# Nanobody design review: bacteriocin immunity protein

Target, a bacteriocin immunity protein from Lactobacillaceae: MDKALRQKAYSLVKLLADSCQHTFVPTKDERELLELLTDTLKTLNNTAASYKASDYALLRLYNLFTRLIGFKTVTLAPEAKACFLNLETFIQGEALADLRGVGGPKF

Starting nanobody, numbered sequentially along the chain: QLQLVESGGGLVQAGGSMRLSCAASGSLANDLFGWHRQAPGKQRELVAAILGNNGVPDDSVKGRFTISRDNTKNTVYLQMNSLKVEDTAVYYCARFELFSSSTKRYWGQGTQVTVSS

Modelled complex:
């Protein structure tokens, strides 16, 4: 990704993190998500990190969310789900373009 | 200056429909909006949330309530169908400001919805 896309990714992940923190009564899996959200925000906000590091951080976050939602061990409240769907659209449409030809985002 | 103004509340018979509006003033980005309600003696509860074009109702009102947005009017709507007496509450519009230094939520003044049997 580039600088503008990293800034947009940060905003979308921040909103998802805040909505999850407001709505989770943390189970083990929800704590894992909150920790990964925090780590992802640190990477996206680190101007010294490569844009490739930001791509992989975003992919790792997306894969954990989709896995836990798919196994129904995590259910998102409406605020968090609205945020997640927007992040998903961003990832599938705008972000990770450099990875798309090699395999794109994974679950 | 960002302000939230709810409208559209009032009295309606059970089984009826009503649409609430939340007009936002000022320059808006892709902020998260929600409708909440507070019935007498109960805590305020989320009814539906929307970010961009992705509106999500709470399970308790799924199939009856729909949240939507008109970007040209900078307005968020709550369409309420098949209303029940237990939907009687003060309904509040809420907004999270994107790119804020905090996770501040802004509230409107509320609009009363009364469902009579």
């Amino acid at each position: 990704m580039d600088k503008a896309l990293r800034q947009k990714a940060y905003s979308l992940v921040k909103l998802l993190a805040d909505s999850c923190q407001h709505t989770f009564v943390p189970t083990k899996d929800e704590r894992e998500l909150l920790e990964l959200l925090t780590d992802t925000l640190k990477t996206l906000n680190n101007t010294a990190a490569s844009y490739k590091a930001s791509d992989y951080a975003l992919l790792r976050l997306y894969n954990l969310f989709t896995r836990l939602i798919g196994f129904k061990t995590v259910t998102l409240a409406p605020e968090a789900k609205a945020c997640f769907l927007n992040l998903e659209t961003f990832i599938q449409g705008e972000a990770l373009a450099d990875l798309r030809g090699v395999g794109g985002p994974k679950f | 200056q960002l302000q939230l103004v709810e409208s559209g509340g009032g009295l309606v018979q059970a089984g009826g429909s009503m649409r609430l509006s939340c007009a936002a003033s000022g320059s808006l980005a892709n902020d998260l909006f929600g409708w909440h309600r507070q019935a007498p003696g109960k805590q305020r509860e989320l009814v539906a949330a929307i970010l961009g074009n992705n509106g999500v109702p709470d399970d308790s009102v799924k199939g009856r309530f729909t949240i939507s947005r008109d970007n040209t009017k900078n307005t968020v709507y709550l369409q309420m169908n098949s209303l029940k007496v237990e939907d009687t509450a003060v309904y509040y519009c809420a907004r999270f400001e994107l790119f804020s230094s905090s996770t501040k939520r802004y509230w409107g003044q509320g609009t009363q919805v009364t469902v009579s049997s």

All structures and outcomes here are computed predictions, and no binding was measured.

## Step 1: D58M

The nanobody's Asp58, in CDR2, only grazes target Pro78. Methionine here is predicted to destabilize the complex severely, so the starting sequence remains the working design. The variant has no reliable placement on the target, which so slight an original contact does not explain.

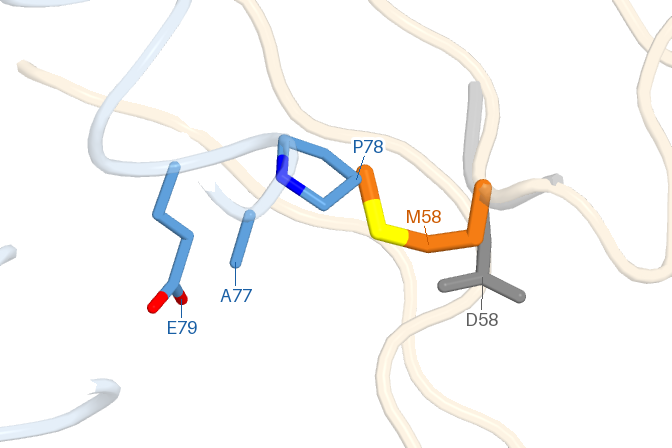
D58M overlaid on the earlier pose, with the old side chain gray, the new one orange, and target Ala77, Pro78 and Glu79 blue. Each close-up shows one of several predicted models, with close polar atoms joined by dashes; some don't hold up in repeat predictions, and the text doesn't count them.

## Step 2: R105H

Arg105 in CDR3 forms a salt bridge with target Glu79 and a hydrogen bond to His22. Histidine is predicted to weaken binding and is dropped. Its contacts are uncertain, but a shorter, mostly neutral side chain probably cannot maintain the charge pair.

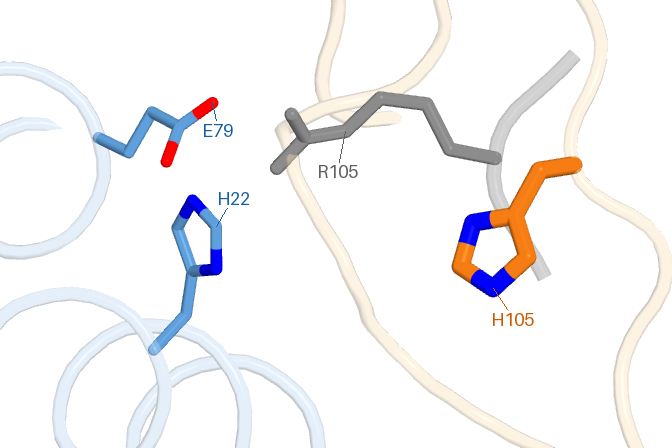
R105H overlaid on the earlier pose, near target His22 and Glu79.

## Step 3: L51P

Leu51 in CDR2 rests against target Leu15, Ala82, Cys83 and Asn86, and its backbone hydrogen-bonds to Asn86. Predicted binding weakens sharply with proline, and leucine stays. No dependable pose emerges, perhaps because proline's ring distorts the local backbone.

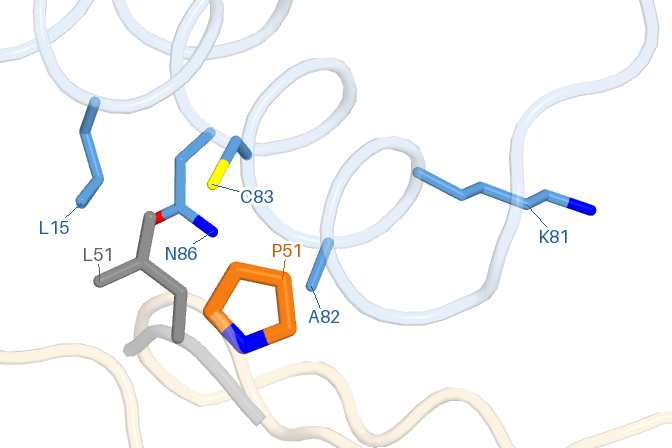
L51P overlaid on the earlier pose, among target Leu15, Ala82, Cys83 and Asn86.

## Step 4: L32F and I50L

Leu32 in CDR1 touches target Leu15, Glu79 and Cys83, while Ile50 in CDR2 just brushes Ala82. Together these replacements are predicted to destabilize the complex greatly, and neither is kept. The binding geometry is unresolved, and this step cannot separate their effects.

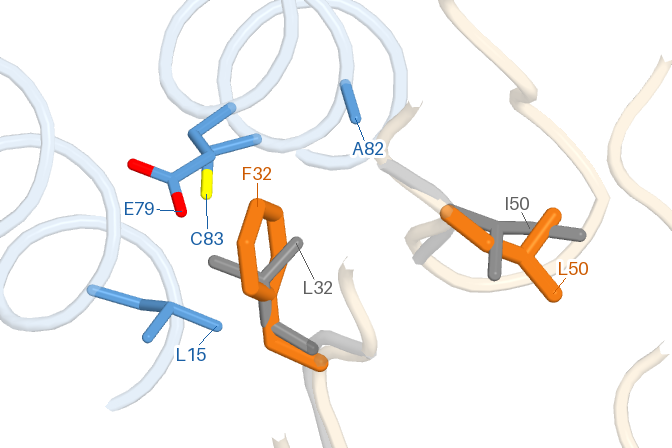
L32F and I50L overlaid on the earlier pose, with target Leu15, Glu79, Ala82 and Cys83.

## Step 5: N54T

Asn54 in CDR2 lies against target Leu85. Threonine leaves predicted binding essentially unchanged and is not adopted. It keeps that contact, suggesting that either small polar residue serves, while the nanobody's Phe96 picks up a contact with target Leu15.

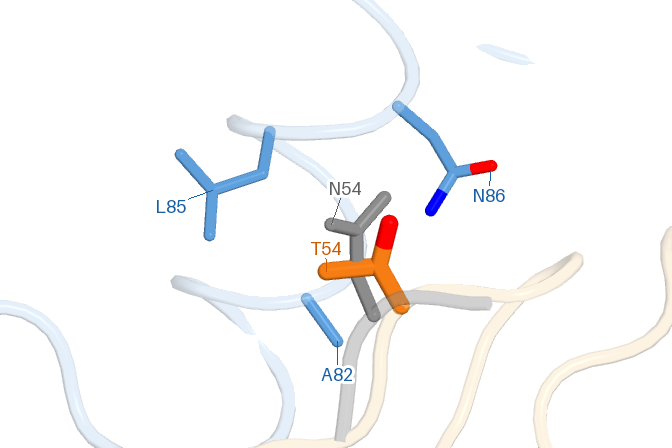
N54T beside target Ala82, Leu85 and Asn86.

## Step 6: L98V and S100G

In CDR3, Leu98 touches target Leu15, and Ser100 has no consistent partner. The pair is predicted to strengthen binding, and both enter the working design.

Val98 meets target Ser11 and Lys14 as well as Leu15, Gly100 skims Tyr10, and the nanobody's Thr103 gains a hydrogen bond to Asp18. A compact side chain and a more flexible backbone may let the loop settle along the helix, though neither replacement can be credited alone.

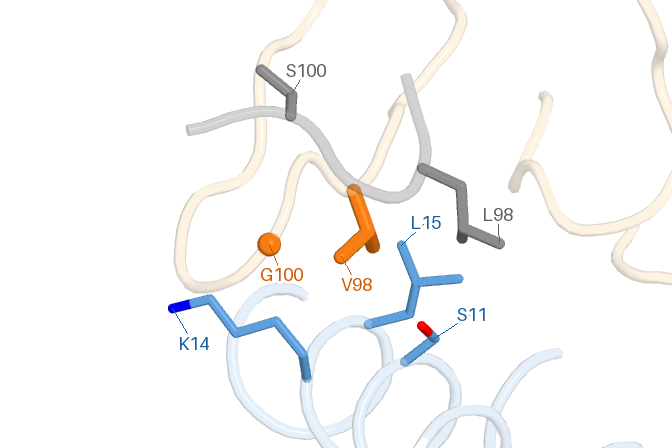
L98V and S100G with target Ser11, Lys14 and Leu15.

## Step 7: D58Y

Tyrosine replaces the nanobody's Asp58, which hardly reaches target Pro78. The change is predicted to weaken binding and is set aside. Tyr58 leans on Pro78 and hydrogen-bonds to Glu79, while the nanobody's Ala49 loses Pro78. The ring may cost more to accommodate than its contacts repay.

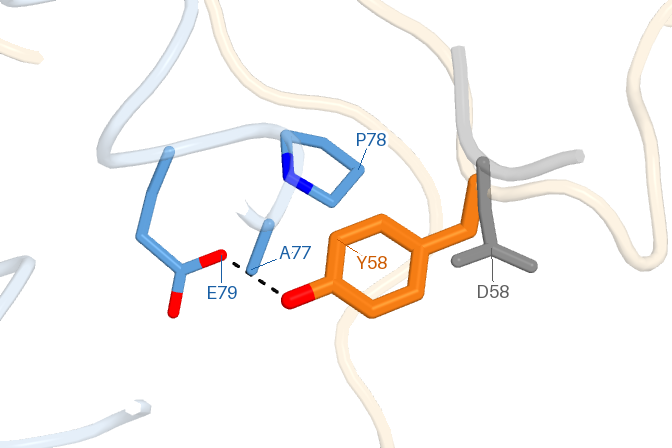
D58Y near target Ala77, Pro78 and Glu79.

## Step 8: V56Y

Val56 in CDR2 sits against target Pro78, Lys81 and Ala82. With tyrosine, the complex is predicted to be far less stable, so valine stays. The variant cannot be placed with confidence, and its ring is probably too large for a site so close to the helix.

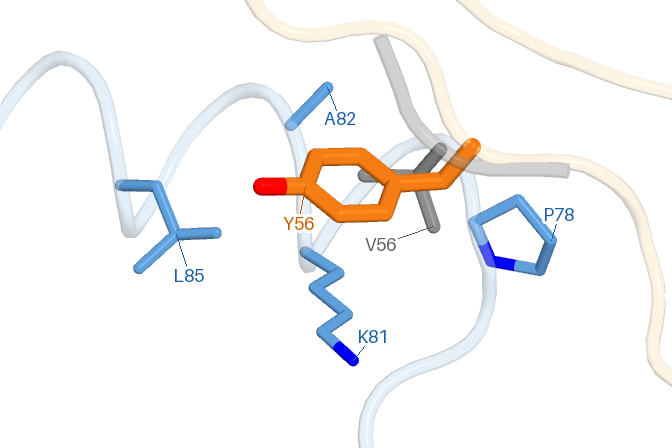
V56Y with target Pro78, Lys81, Ala82 and Leu85.

## Step 9: V56A

The same valine, touching target Pro78, Lys81 and Ala82, now becomes alanine. This is predicted to weaken binding greatly and is discarded. Ala56 retains Pro78 and Lys81 but no longer reaches Ala82. Alongside the tyrosine result, that suggests a space closely matched to valine.

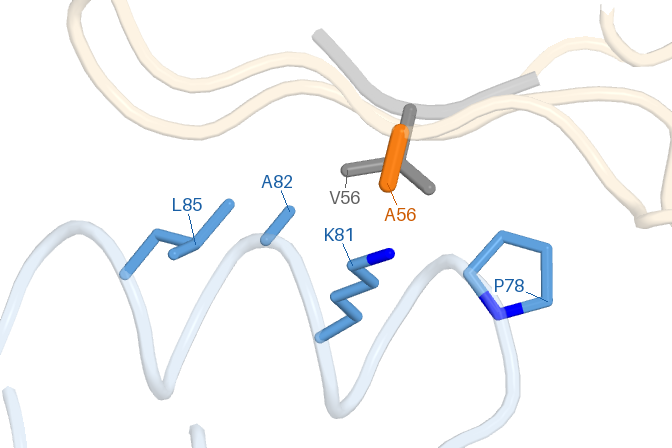
V56A with target Pro78, Lys81, Ala82 and Leu85.

## Step 10: F96L

In the working design, Phe96 of CDR3 lies against target Glu79. Leucine is predicted to stabilize the complex substantially and is carried forward. Leu96 contacts target Leu15 instead. A flexible aliphatic side chain probably fits that nonpolar surface better than a rigid ring fits beside a carboxylate.

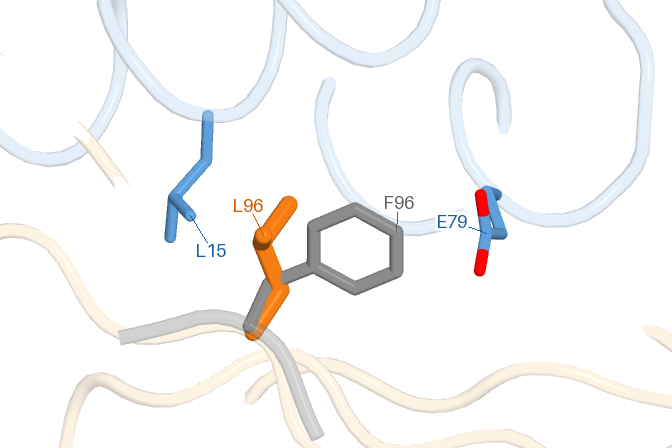
F96L with target Leu15 and Glu79.

## Step 11: L32F

Leu32 in CDR1, now touching target Glu79 and Cys83, is replaced by phenylalanine alone. A large predicted destabilization follows, and leucine is retained. Phe32 keeps both contacts and adds Leu15, but the nanobody's Ala49 loses target Pro78. The extra bulk may shift the binder, and could also account for step 4.

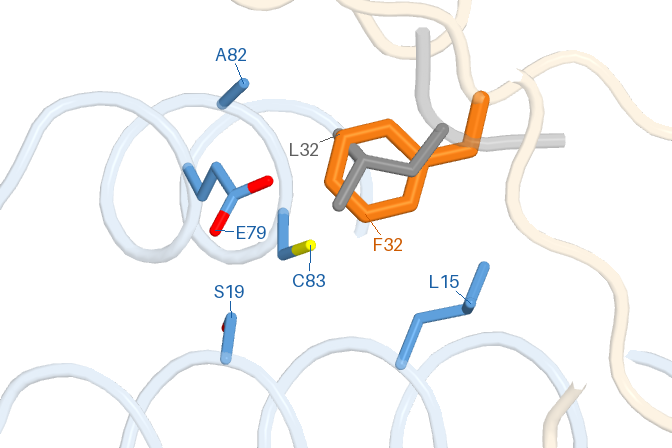
L32F among target Leu15, Glu79 and Cys83.

## Step 12: L32Y

Tyrosine takes the place of the same leucine, next to target Glu79 and Cys83. It is predicted to weaken binding severely and is not kept. Tyr32 touches Leu15 and Glu79 but misses Cys83, while the nanobody's Ala49 and Leu51 lose Pro78 and Ala82 respectively. An aromatic ring here seems to push CDR2 out of position.

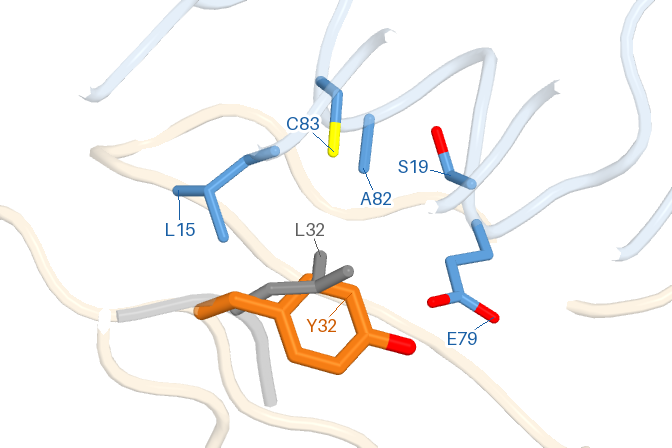
L32Y among target Leu15, Glu79, Ala82 and Cys83.

## Step 13: D58I

The nanobody's Asp58, at the fringe of target Pro78, becomes isoleucine. Predicted stability is about the same, and aspartate stays. Ile58 is equally peripheral. Elsewhere, the nanobody's Asn30 gains target Leu12 and its Ala49 loses Pro78, so that loss need not be costly in itself.

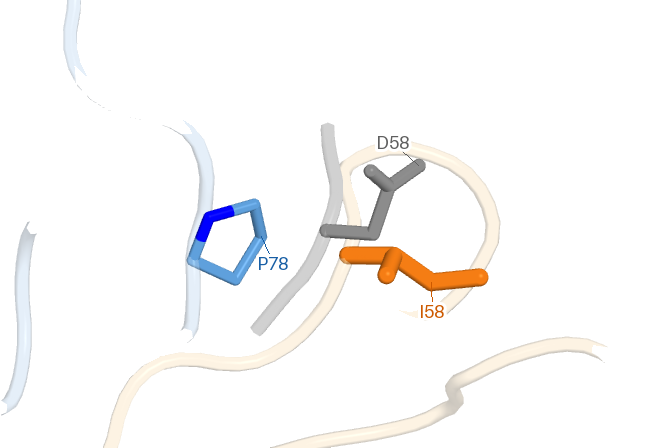
D58I beside target Pro78.

## Step 14: V98Q and G100A

In CDR3, Val98 covers target Ser11, Lys14 and Leu15, and Gly100 lightly touches Tyr10. The double replacement is predicted to destabilize the complex markedly and is dropped.

Gln98 keeps those contacts and adds a hydrogen bond to the Ser11 backbone, while Ala100 still skims Tyr10. However, the nanobody's Leu96 loses Leu15, and target Lys14 loses both its contact with Thr103 and its hydrogen bond to the Ser101 backbone. The loop probably shifts, and either replacement could be responsible.

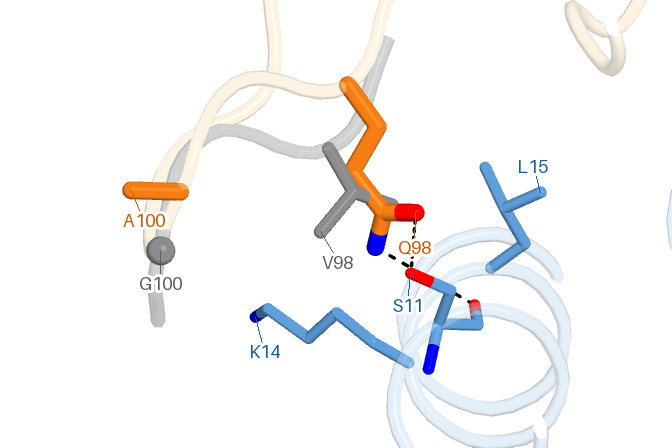
V98Q and G100A with target Ser11, Lys14 and Leu15.

## Step 15: L32I

Leu32 in CDR1, against target Glu79 and Cys83, is exchanged for its isomer. The predicted effect on binding is negligible, and the working design keeps leucine. Ile32 holds both contacts and adds Leu15, suggesting that the site tolerates different branching at this size.

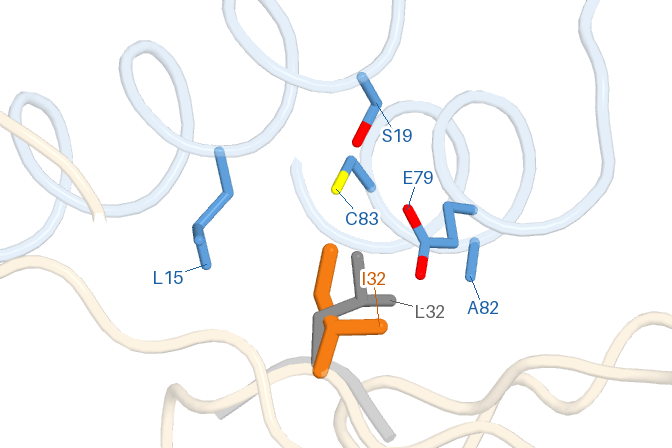
L32I among target Leu15, Glu79 and Cys83.

## Step 16: T103E

Thr103 in CDR3 touches target Lys14 and Asp18 and hydrogen-bonds to the latter. Glutamate is predicted to weaken binding sharply, so threonine remains. Glu103 puts a negative charge near Asp18, and the nanobody's Leu96 and Val98 lose Leu15 and Ser11 respectively. Repulsion probably loosens the loop from the helix.

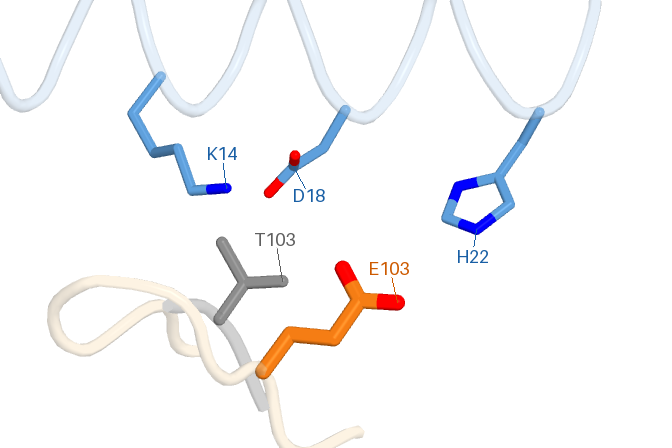
T103E near target Lys14, Asp18 and His22.

## Step 17: L51A

Leu51 in CDR2 still contacts target Leu15, Ala82, Cys83 and Asn86, with a backbone hydrogen bond to Asn86. Alanine is predicted to stabilize the complex and joins the working design.

Ala51 touches only Ala82 and Asn86 and lacks the hydrogen bond, so the contacts do not explain the gain. Since that bond appears dispensable, proline's effect in step 3 more likely reflects backbone shape.

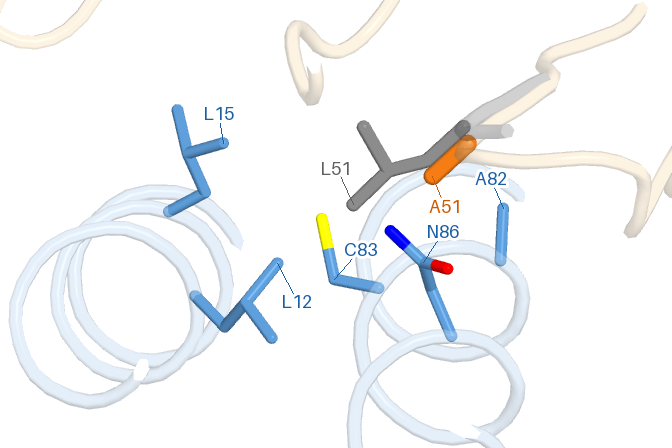
L51A among target Leu15, Ala82, Cys83 and Asn86.

## Step 18: D58W

Tryptophan replaces the nanobody's Asp58, still in marginal contact with target Pro78. Binding is predicted to weaken, and the replacement is left out. Trp58 rests on Pro78 while the nanobody's Ala49 loses it. Isoleucine causes the same loss without penalty, so the contacts alone do not account for the result.

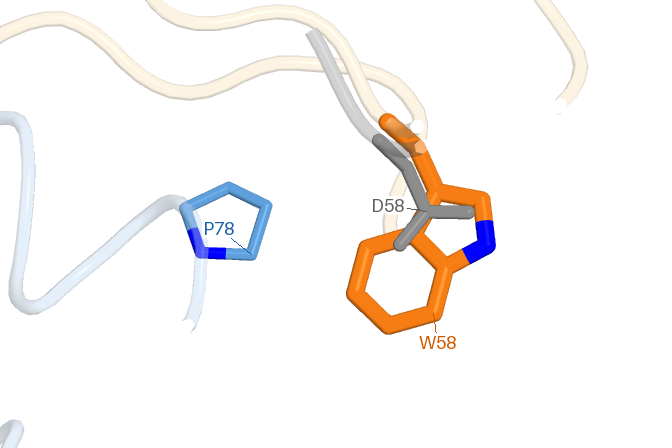
D58W beside target Pro78.

## The final design

The best design carries L51A, F96L, L98V and S100G. It is predicted to bind far more strongly than the start, and its interface is modelled with confidence.

Final sequence: QLQLVESGGGLVQAGGSMRLSCAASGSLANDLFGWHRQAPGKQRELVAAIAGNNGVPDDSVKGRFTISRDNTKNTVYLQMNSLKVEDTAVYYCARLEVFGSSTKRYWGQGTQVTVSS

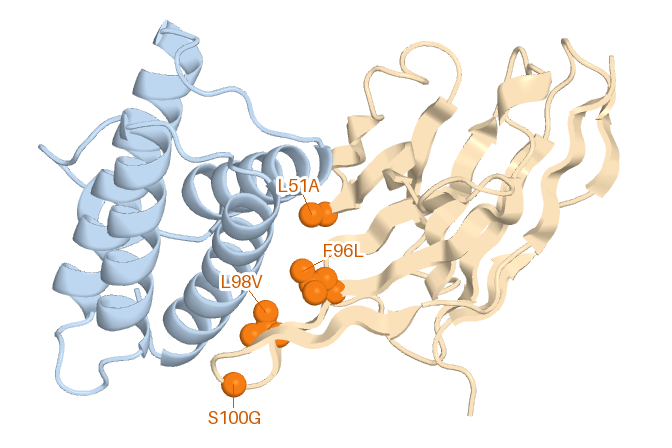
The final complex, with the target pale blue, the nanobody pale orange and the side chains that differ from the start as orange spheres.

## What this target wants

The predictions favor compact side chains against two helical stretches of the target. Along Ser11 to Asp18, CDR3 does best with aliphatic Leu96 and Val98 on target Leu15, the valine having been tested together with Gly100. The Ser101 backbone hydrogen-bonds to target Lys14, and small, neutral Thr103 suits Asp18.

Along target Pro78 to Asn86, the favored nanobody residues are leucine or isoleucine at 32, alanine at 51, valine at 56, and positively charged Arg105 opposite Glu79. Framework Leu46 and CDR2 Ala49 also cover Pro78 and Glu79, although neither is varied here. Position 54 accepts asparagine or threonine.

The predictions disfavor aromatic rings at 32, 56 and 96, alanine at 56, proline at 51, negative charge at 103, histidine at 105, and Gln98 paired with Ala100. At 58, isoleucine is tolerated in place of aspartate, but methionine, tyrosine and tryptophan are best avoided. Added contacts are a poor guide on this surface, where the modelled gains all come with smaller side chains.